Researcher: The target is the zinc-ribbon domain-containing protein, and the binder is a nanobody. Residues are numbered straight along each chain.
Target sequence: MSYRPIISNVEEASNNEKDGLYEFIFYLADGTECRTFYNRYPEWKMTNITRLQKTPCPVCRKDFICRCMESFRDNLQQQVIDNEWLEKAIVK
Starting nanobody, the first incumbent: QVQLQESGGGLVQAGGSLRLSCAASGNTSRILEMGWYRQAPGKEREFVAGIFLKSTRYADSVKGRFTISRDNAKNTVYLQMNSLKPEDTAVYYCAAKKLFSKDPYWGQGTQVTVSS

Backbone model:
Amino acid sequence: MSYRPIISNVEEASNNEKDGLYEFIFYLADGTECRTFYNRYPEWKMTNITRLQKTPCPVCRKDFICRCMESFRDNLQQQVIDNEWLEKAIVK
Amino acid sequence: QVQLQESGGGLVQAGGSLRLSCAASGNTSRILEMGWYRQAPGKEREFVAGIFLKSTRYADSVKGRFTISRDNAKNTVYLQMNSLKPEDTAVYYCAAKKLFSKDPYWGQGTQVTVSS
Repeated sequence: MSYRPIISNVEEASNNEKDGLYEFIFYLADGTECRTFYNRYPEWKMTNITRLQKTPCPVCRKDFICRCMESFRDNLQQQVIDNEWLEKAIVK
Repeated sequence: QVQLQESGGGLVQAGGSLRLSCAASGNTSRILEMGWYRQAPGKEREFVAGIFLKSTRYADSVKGRFTISRDNAKNTVYLQMNSLKPEDTAVYYCAAKKLFSKDPYWGQGTQVTVSS
């Protein structure tokens, strides 16, 4: 069985509106937290994702840095689009 | 589905002013970016001004003369056009975009004619 991430909430962590650089915290249903990095220009695009080391990785079970969440970048981005997560986070 | 309705166009003498309005209706929550484009006869549609949250951008040709603003409570964006020149003559289109959509929503346009 493969890991299936589900976003439960998104919060804006930082922004540089002039340069179009945004950071968000993705809260997943299993308690995993990821920091995501977006460029607005020339178009909105997730450029990086890292897991916060508050809990062990849900894939490899390690409690230190790993790259497992990078494999789910496209899945998470589709959830962002489908549920308008970035729009909700920015408006707050 | 978002609908945009422009108003405020018309005929004005060079040096005059006009204020365009664009009211958004329908599913307007989460529209963070709105703007104005224009198209003169025989030319391609060109960017005029845009607003994203508090940030504004302007085409060089209108900077200092045009001001974009937004009333979020009314879902309305405005374009204040001062010191109008005949070269500003065009159909002005309101545009709105959700973050990841390919195509903006467009209004039907409003004619602005600046006579010399």
Structures and binding changes alike come from a computational model that scores predicted interfaces; none of them is measured.

Researcher: How does the mutant L32R with F100W look for binding?

Modeller: Poor; predicted binding gets worse, and the incumbent stays. In the incumbent, L32 in CDR1 rests against the target's E87, I90 and V91. F100 in CDR3 fills a broad patch made by the target's Y38, W44, Q77, V80, I81 and L86. For the mutant, the model settles on no reliable placement, so its new contacts can't be read. One plausible reason is that a charged arginine sits badly beside the greasy I90 and V91. The larger tryptophan at 100 may matter as well, and the pair can't be separated.

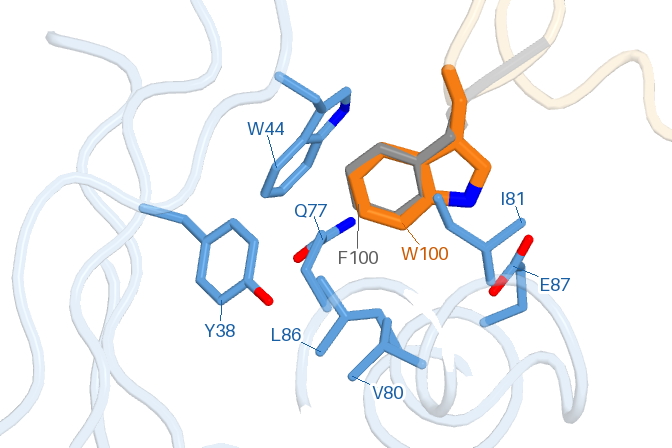
F100W in CDR3, with the old side chain in gray, the new one in orange and target residues including Y38, W44, V80 and I81 in blue. The close-ups each come from a single predicted structure, whose polar contacts are dashed; the text goes by what most predictions agree on, which may be fewer bonds.

Researcher: With respect to the target, does the R30I mutant bind more tightly than the incumbent?

Modeller: Yes, much more tightly, by prediction, so R30I is carried forward. Position 30 is in CDR1. The arginine lies against the target's E84, E87 and K88. The isoleucine stays against E87 and K88, and its backbone now hydrogen-bonds to E84. This is a single mutation, so the gain belongs to it. A likely reason is charge: arginine and the target's K88 are both positive, and isoleucine removes that repulsion.

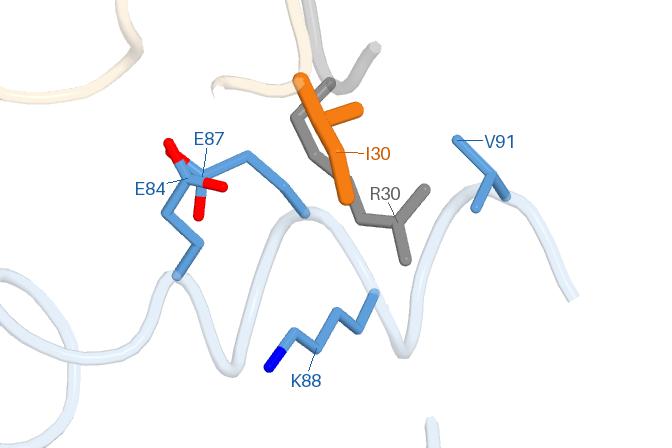
R30I in CDR1, shown with the target's E84, E87, K88 and V91.

Researcher: Is the mutant L53R with F100Y expected to keep, gain or lose binding?

Modeller: It is expected to lose binding, and by a large margin; the incumbent stays. L53 in CDR2 touches the target's I90, while F100 sits in its patch of Y38, W44, Q77, V80, I81 and L86. Again the model offers no placement firm enough to show what the new side chains do. Both mutations add polarity where the old contacts are largely greasy, which may be the cause. How much each one costs is unknown.

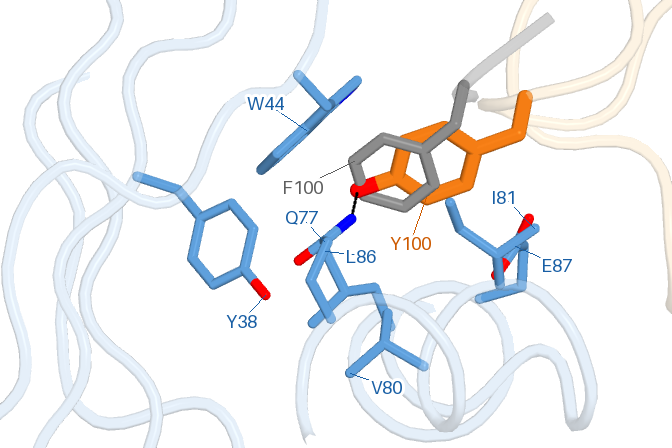
F100Y in CDR3, shown with target residues including Y38, W44, Q77 and L86.

Researcher: Which direction does binding move with I30R and S55H together?

Modeller: Sharply downward, in the model's view, so the incumbent keeps its place. I30R puts back the starting arginine, giving up an isoleucine that lies on the target's E87 and K88 and bonds to E84 through its backbone. S55, in CDR2, hydrogen-bonds to the target's E17. The mutant's contacts are too uncertain to describe. The return of a positive charge near K88 fits the drop, though S55H could contribute.

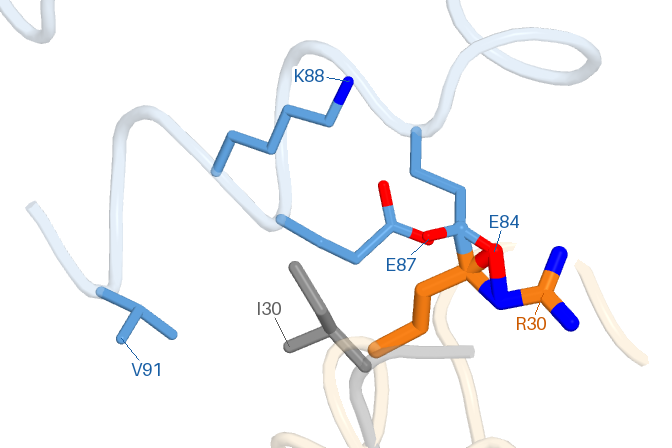
I30R in CDR1, shown with the target's E84, E87, K88 and V91.

Researcher: How does T28I with L99M look?

Modeller: Promising: predicted binding improves, and both mutations join the incumbent. T28 in CDR1 only grazes the target's E84, and I28 has no lasting contact at all. L99 in CDR3 lies against the target's W44, L86 and E87, and M99 covers the same three residues. Methionine is also greasy and is more flexible than leucine, so it suits this spot, but the listed contacts don't explain the gain. Nor do they say which mutation brings it.

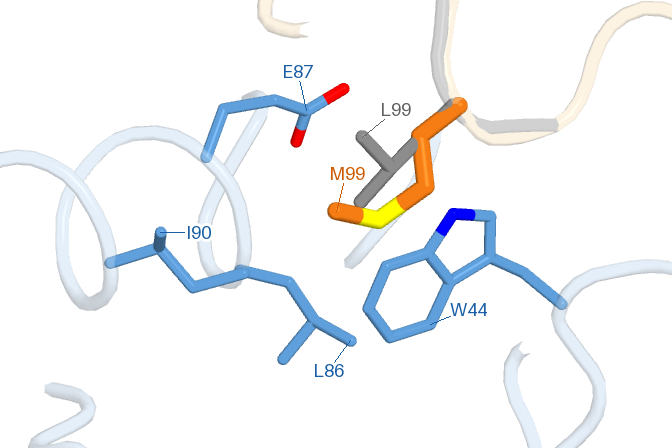
L99M in CDR3, shown with the target's W44, L86, E87 and I90.

Researcher: I30R and S55H again, now on the new incumbent: does this mutant bind more tightly?

Modeller: No; predicted binding is far weaker, and the incumbent stays. This time the contacts are readable. R30 forms a salt bridge with the target's E84 and lies along E84, E87 and K88. H55 rests on the target's E17, which S55 only brushes. In exchange, the hydrogen bonds to E84 from S29 and from the backbone of I30 both disappear. The new salt bridge probably doesn't repay those losses, though the two mutations remain entangled.

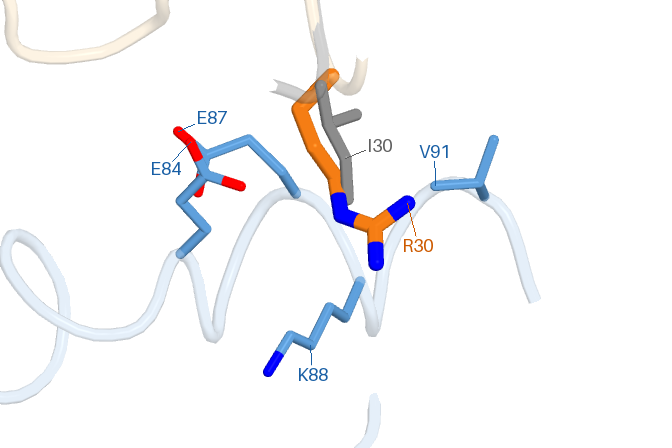
I30R in CDR1 on the newer incumbent, shown with the target's E84, E87, K88 and V91.

Researcher: Is I30R with M99L expected to keep, gain or lose binding?

Modeller: To lose it, with another large predicted drop; neither mutation is kept. L99 touches the same target residues as M99: W44, L86 and E87. At position 30, arginine again pairs with the target's E84, but it also comes close to K88, a like charge. S29 loses its hydrogen bond to E84 as well. Repulsion from K88 is a reasonable explanation, and the unchanged contacts at 99 give no sign of what M99L adds to the loss.

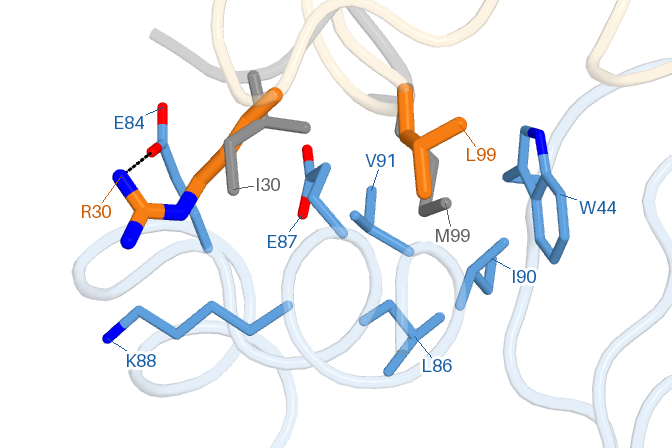
I30R and M99L together, shown with target residues including W44, E84, L86 and K88.

Researcher: Which direction does binding move with D103E?

Modeller: Nowhere; it is predicted to stay flat, and the incumbent is unchanged. D103 is in CDR3 but has no steady contact with the target, and neither does E103. The mutation keeps the negative charge and only lengthens the side chain. With nothing from the target within reach, that small change has little to act on.

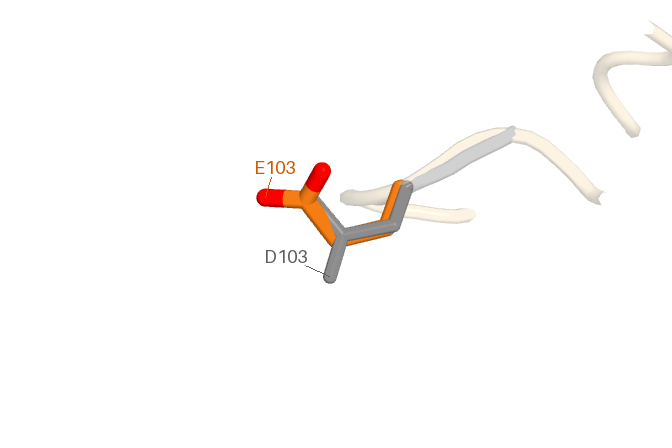
D103E in CDR3, where no target residue is close enough to be drawn.

Researcher: How does S29D with I30Y look for binding?

Modeller: Poor; binding is predicted to weaken, and the incumbent stays. S29 in CDR1 hydrogen-bonds to the target's E84, while D29 keeps no lasting contact. Y30 reaches more of the target than I30 does, lying on E84, E87, K88 and V91, but the backbone hydrogen bond to E84 is gone. Aspartate and E84 are both negative, so repulsion may well undo the S29 contact. Whether Y30 would help or hurt by itself stays open.

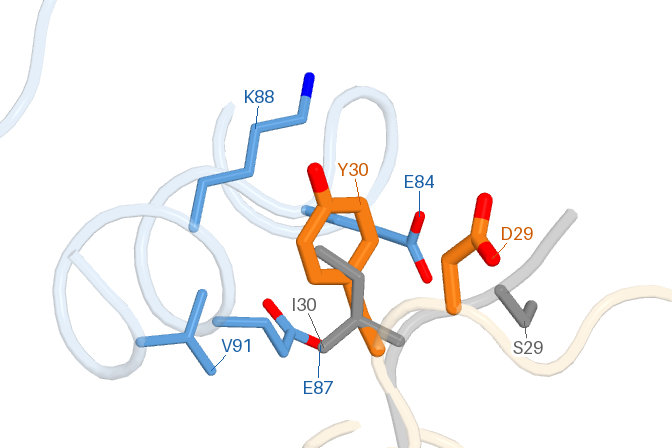
S29D and I30Y in CDR1, shown with the target's E84, E87, K88 and V91.

Researcher: With respect to the target, does L32Y with S55I bind more tightly than the incumbent?

Modeller: No; the model expects much weaker binding, and the incumbent holds. L32 lies on the target's E87 and I90, but Y32 finds no steady partner. I55 does rest on the target's E17. Around them CDR1 rearranges: I31 moves onto E87 and I90, and I30 reaches V91 but leaves E87. The hydrogen bonds to E84 from S29 and the I30 backbone are lost. The bulkier, more polar tyrosine probably doesn't fit where leucine does, though greasy I55 beside a charged E17 may also cost something.

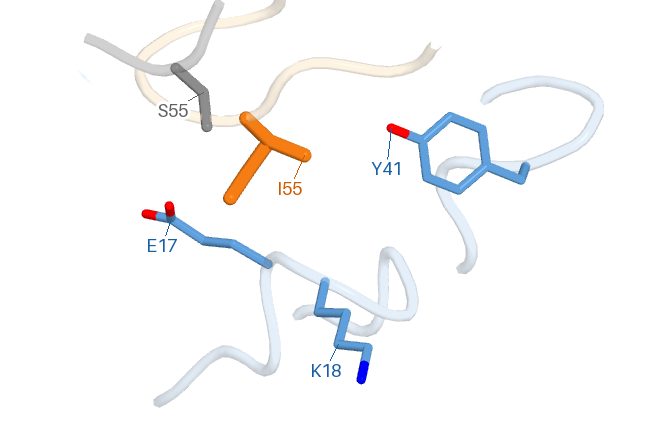
S55I in CDR2, shown with the target's E17, K18 and Y41.

Researcher: Is S101A expected to keep, gain or lose binding?

Modeller: Likely to keep it, with no real change predicted, so the incumbent is unchanged. S101 is in CDR3 and has no steady contact with the target, and A101 has none either. Removing a small hydroxyl that the target doesn't use should matter little.

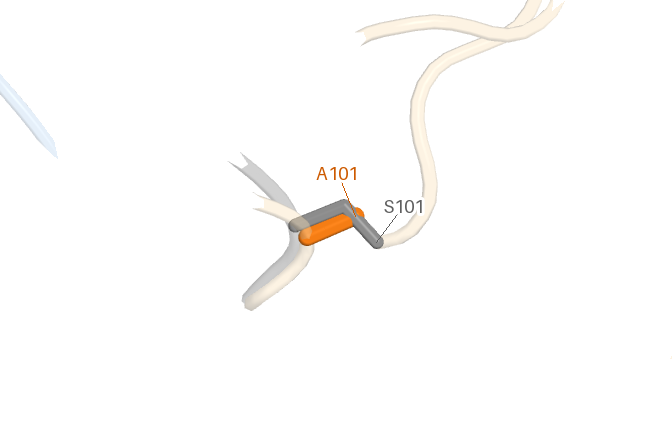
S101A in CDR3, where no target residue is close enough to be drawn.

Researcher: Which direction does binding move with S55H and K98N?

Modeller: Downward, by prediction, and the incumbent stays. At 55 the contact looks richer: H55 hydrogen-bonds to the target's E17 and rests on it, where S55 barely reaches. At 98, in CDR3, the lysine's salt bridge with the target's E84 is lost, and N98 has no steady contact. Losing that pairing of opposite charges is the likelier cause, but S55H isn't cleared, since the two are tried together.

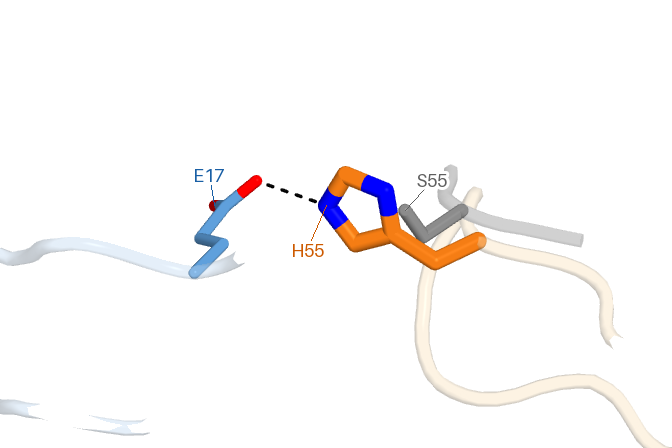
S55H in CDR2, shown with the target's E17.

Researcher: How does S55T look?

Modeller: Unremarkable, with predicted binding about the same; the incumbent stays. T55 hydrogen-bonds to the target's E17, which S55 only brushes in this incumbent. Threonine keeps the hydroxyl and adds little bulk, so the site seems to tolerate it. Because the mutation is made alone, it also shows that a hydrogen bond gained here needn't improve the prediction.

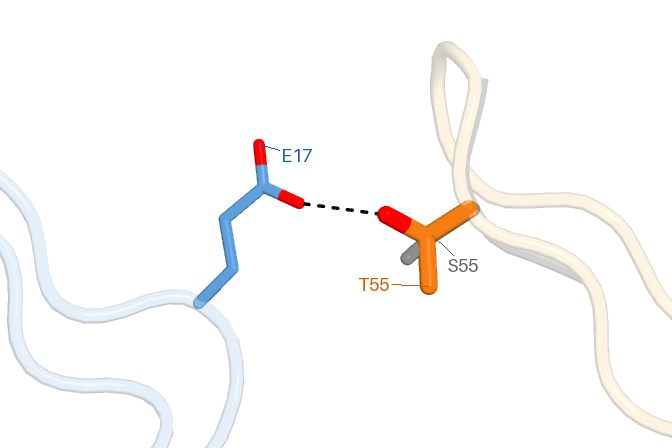
S55T in CDR2, shown with the target's E17.

Researcher: With respect to the target, does I28T with L53V bind more tightly than the incumbent?

Modeller: Yes, the model predicts tighter binding, and both mutations are carried forward. I28T restores the starting threonine in CDR1, and neither residue has a steady contact there. In CDR2, L53 lies against the target's I90, while the shorter V53 only just reaches it. So the contacts don't account for the gain: one position shows no change and the other shows less contact. The most they suggest is that a smaller greasy residue is acceptable at 53.

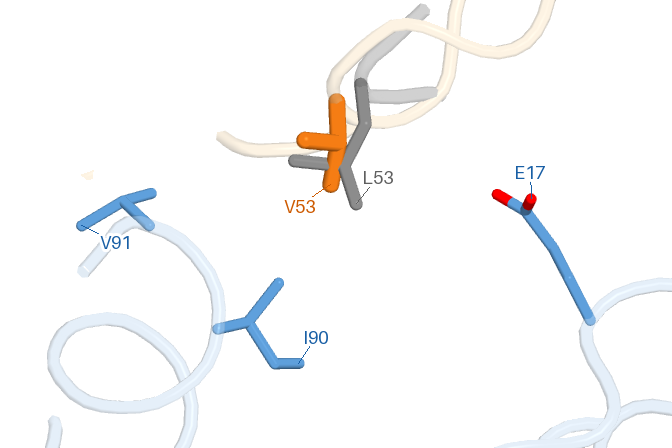
L53V in CDR2, shown with the target's E17, I90 and V91.

Researcher: Is L32F with S55Y expected to keep, gain or lose binding?

Modeller: Likely to lose it, and heavily; the incumbent stays. F32 has no steady contact, whereas L32 lies on the target's E87 and I90. Y55 hydrogen-bonds to the target's N15 and rests on E17, in place of the S55 hydrogen bond to E17. I31 shifts onto E87 and I90, while I30 loses both its contacts with E87 and K88 and its backbone bond to E84. The binder's R57 also ends up near the target's R40, a like charge. Added bulk is the probable trouble, but at which position can't be told.

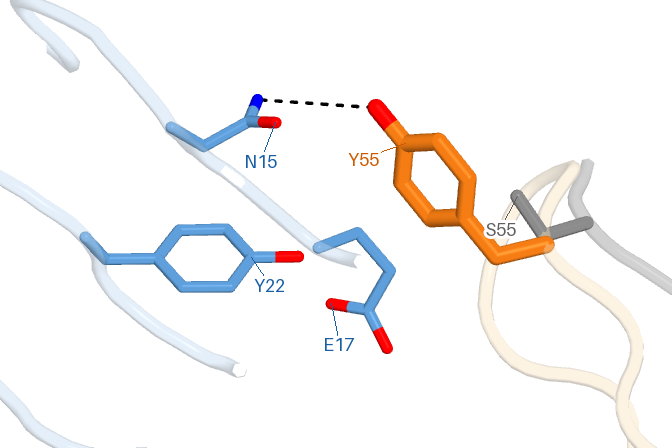
S55Y in CDR2, shown with the target's N15, E17 and Y22.

Researcher: Which direction does binding move with F52W and F100N?

Modeller: Steeply downward, according to the predictions, so neither mutation is kept. In CDR2, W52 holds F52's contacts with the target's R40 and W44, and adds hydrogen bonds to E17 and Y22. In CDR3, N100 keeps only I81 out of the six target residues F100 covers. A small polar side chain can't fill that greasy patch, which probably outweighs what W52 gains, though W52 isn't tested alone.

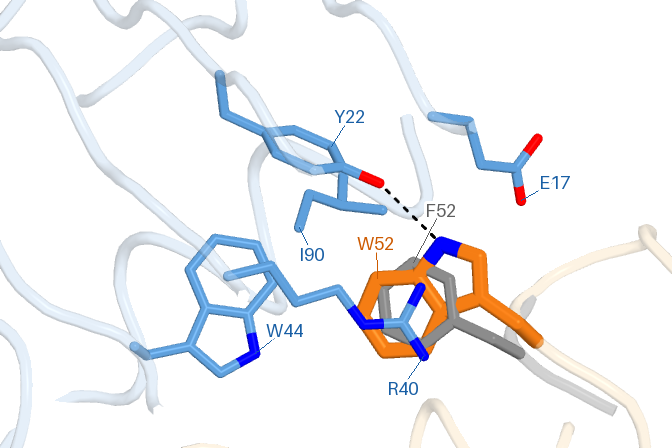
F52W in CDR2, shown with target residues including E17, Y22, R40 and W44.

Researcher: Which design is the best overall, and how does it differ from the start?

Modeller: The incumbent from I28T with L53V remains the best. It carries R30I, L53V and L99M, and its predicted binding is far better than the starting nanobody's.
Final nanobody: QVQLQESGGGLVQAGGSLRLSCAASGNTSIILEMGWYRQAPGKEREFVAGIFVKSTRYADSVKGRFTISRDNAKNTVYLQMNSLKPEDTAVYYCAAKKMFSKDPYWGQGTQVTVSS

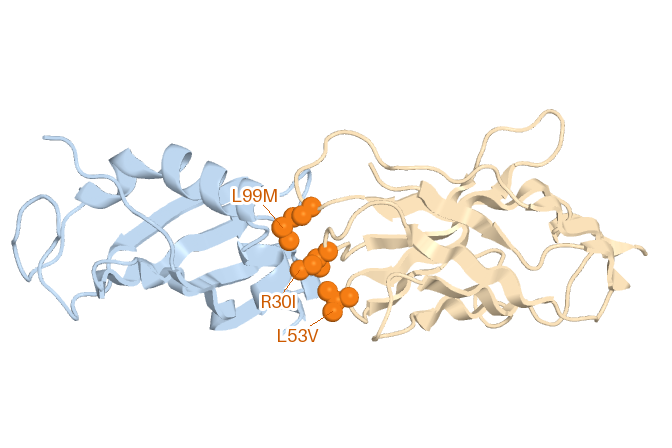
The whole final complex, with the target in pale blue, the binder in pale orange and the changed side chains R30I, L53V and L99M as orange spheres.

Researcher: What does this target want from a binder?

Modeller: The predictions favor a large, greasy aromatic at 100, facing the target's Y38, W44, Q77, V80, I81 and L86. Phenylalanine outlasts tryptophan, tyrosine and asparagine there, though each is tried with a partner. They also favor leucine at 32 against E87 and I90; arginine, tyrosine and phenylalanine all appear in losing pairs.

At 30, an uncharged, greasy isoleucine is the clearest lesson, because R30I wins alone. Arginine can pair with E84, but it also meets K88. Next to it, S29 is best left able to hydrogen-bond to E84, and a negative charge there looks risky.

A small hydroxyl residue suits 55, near E17: serine and threonine score alike, while histidine, isoleucine and tyrosine occur only in losing pairs. Methionine at 99 and valine at 53 come with gains, but not in isolation. F52 on R40 and W44, and E33 in its salt bridge with R40, are sensible to keep, though E33 is never varied. K98 deserves caution too, since its loss accompanies a drop. Positions 101 and 103 tolerate the small changes tried. Above all, an added contact is no guarantee: several mutants gain one and are still predicted to bind worse.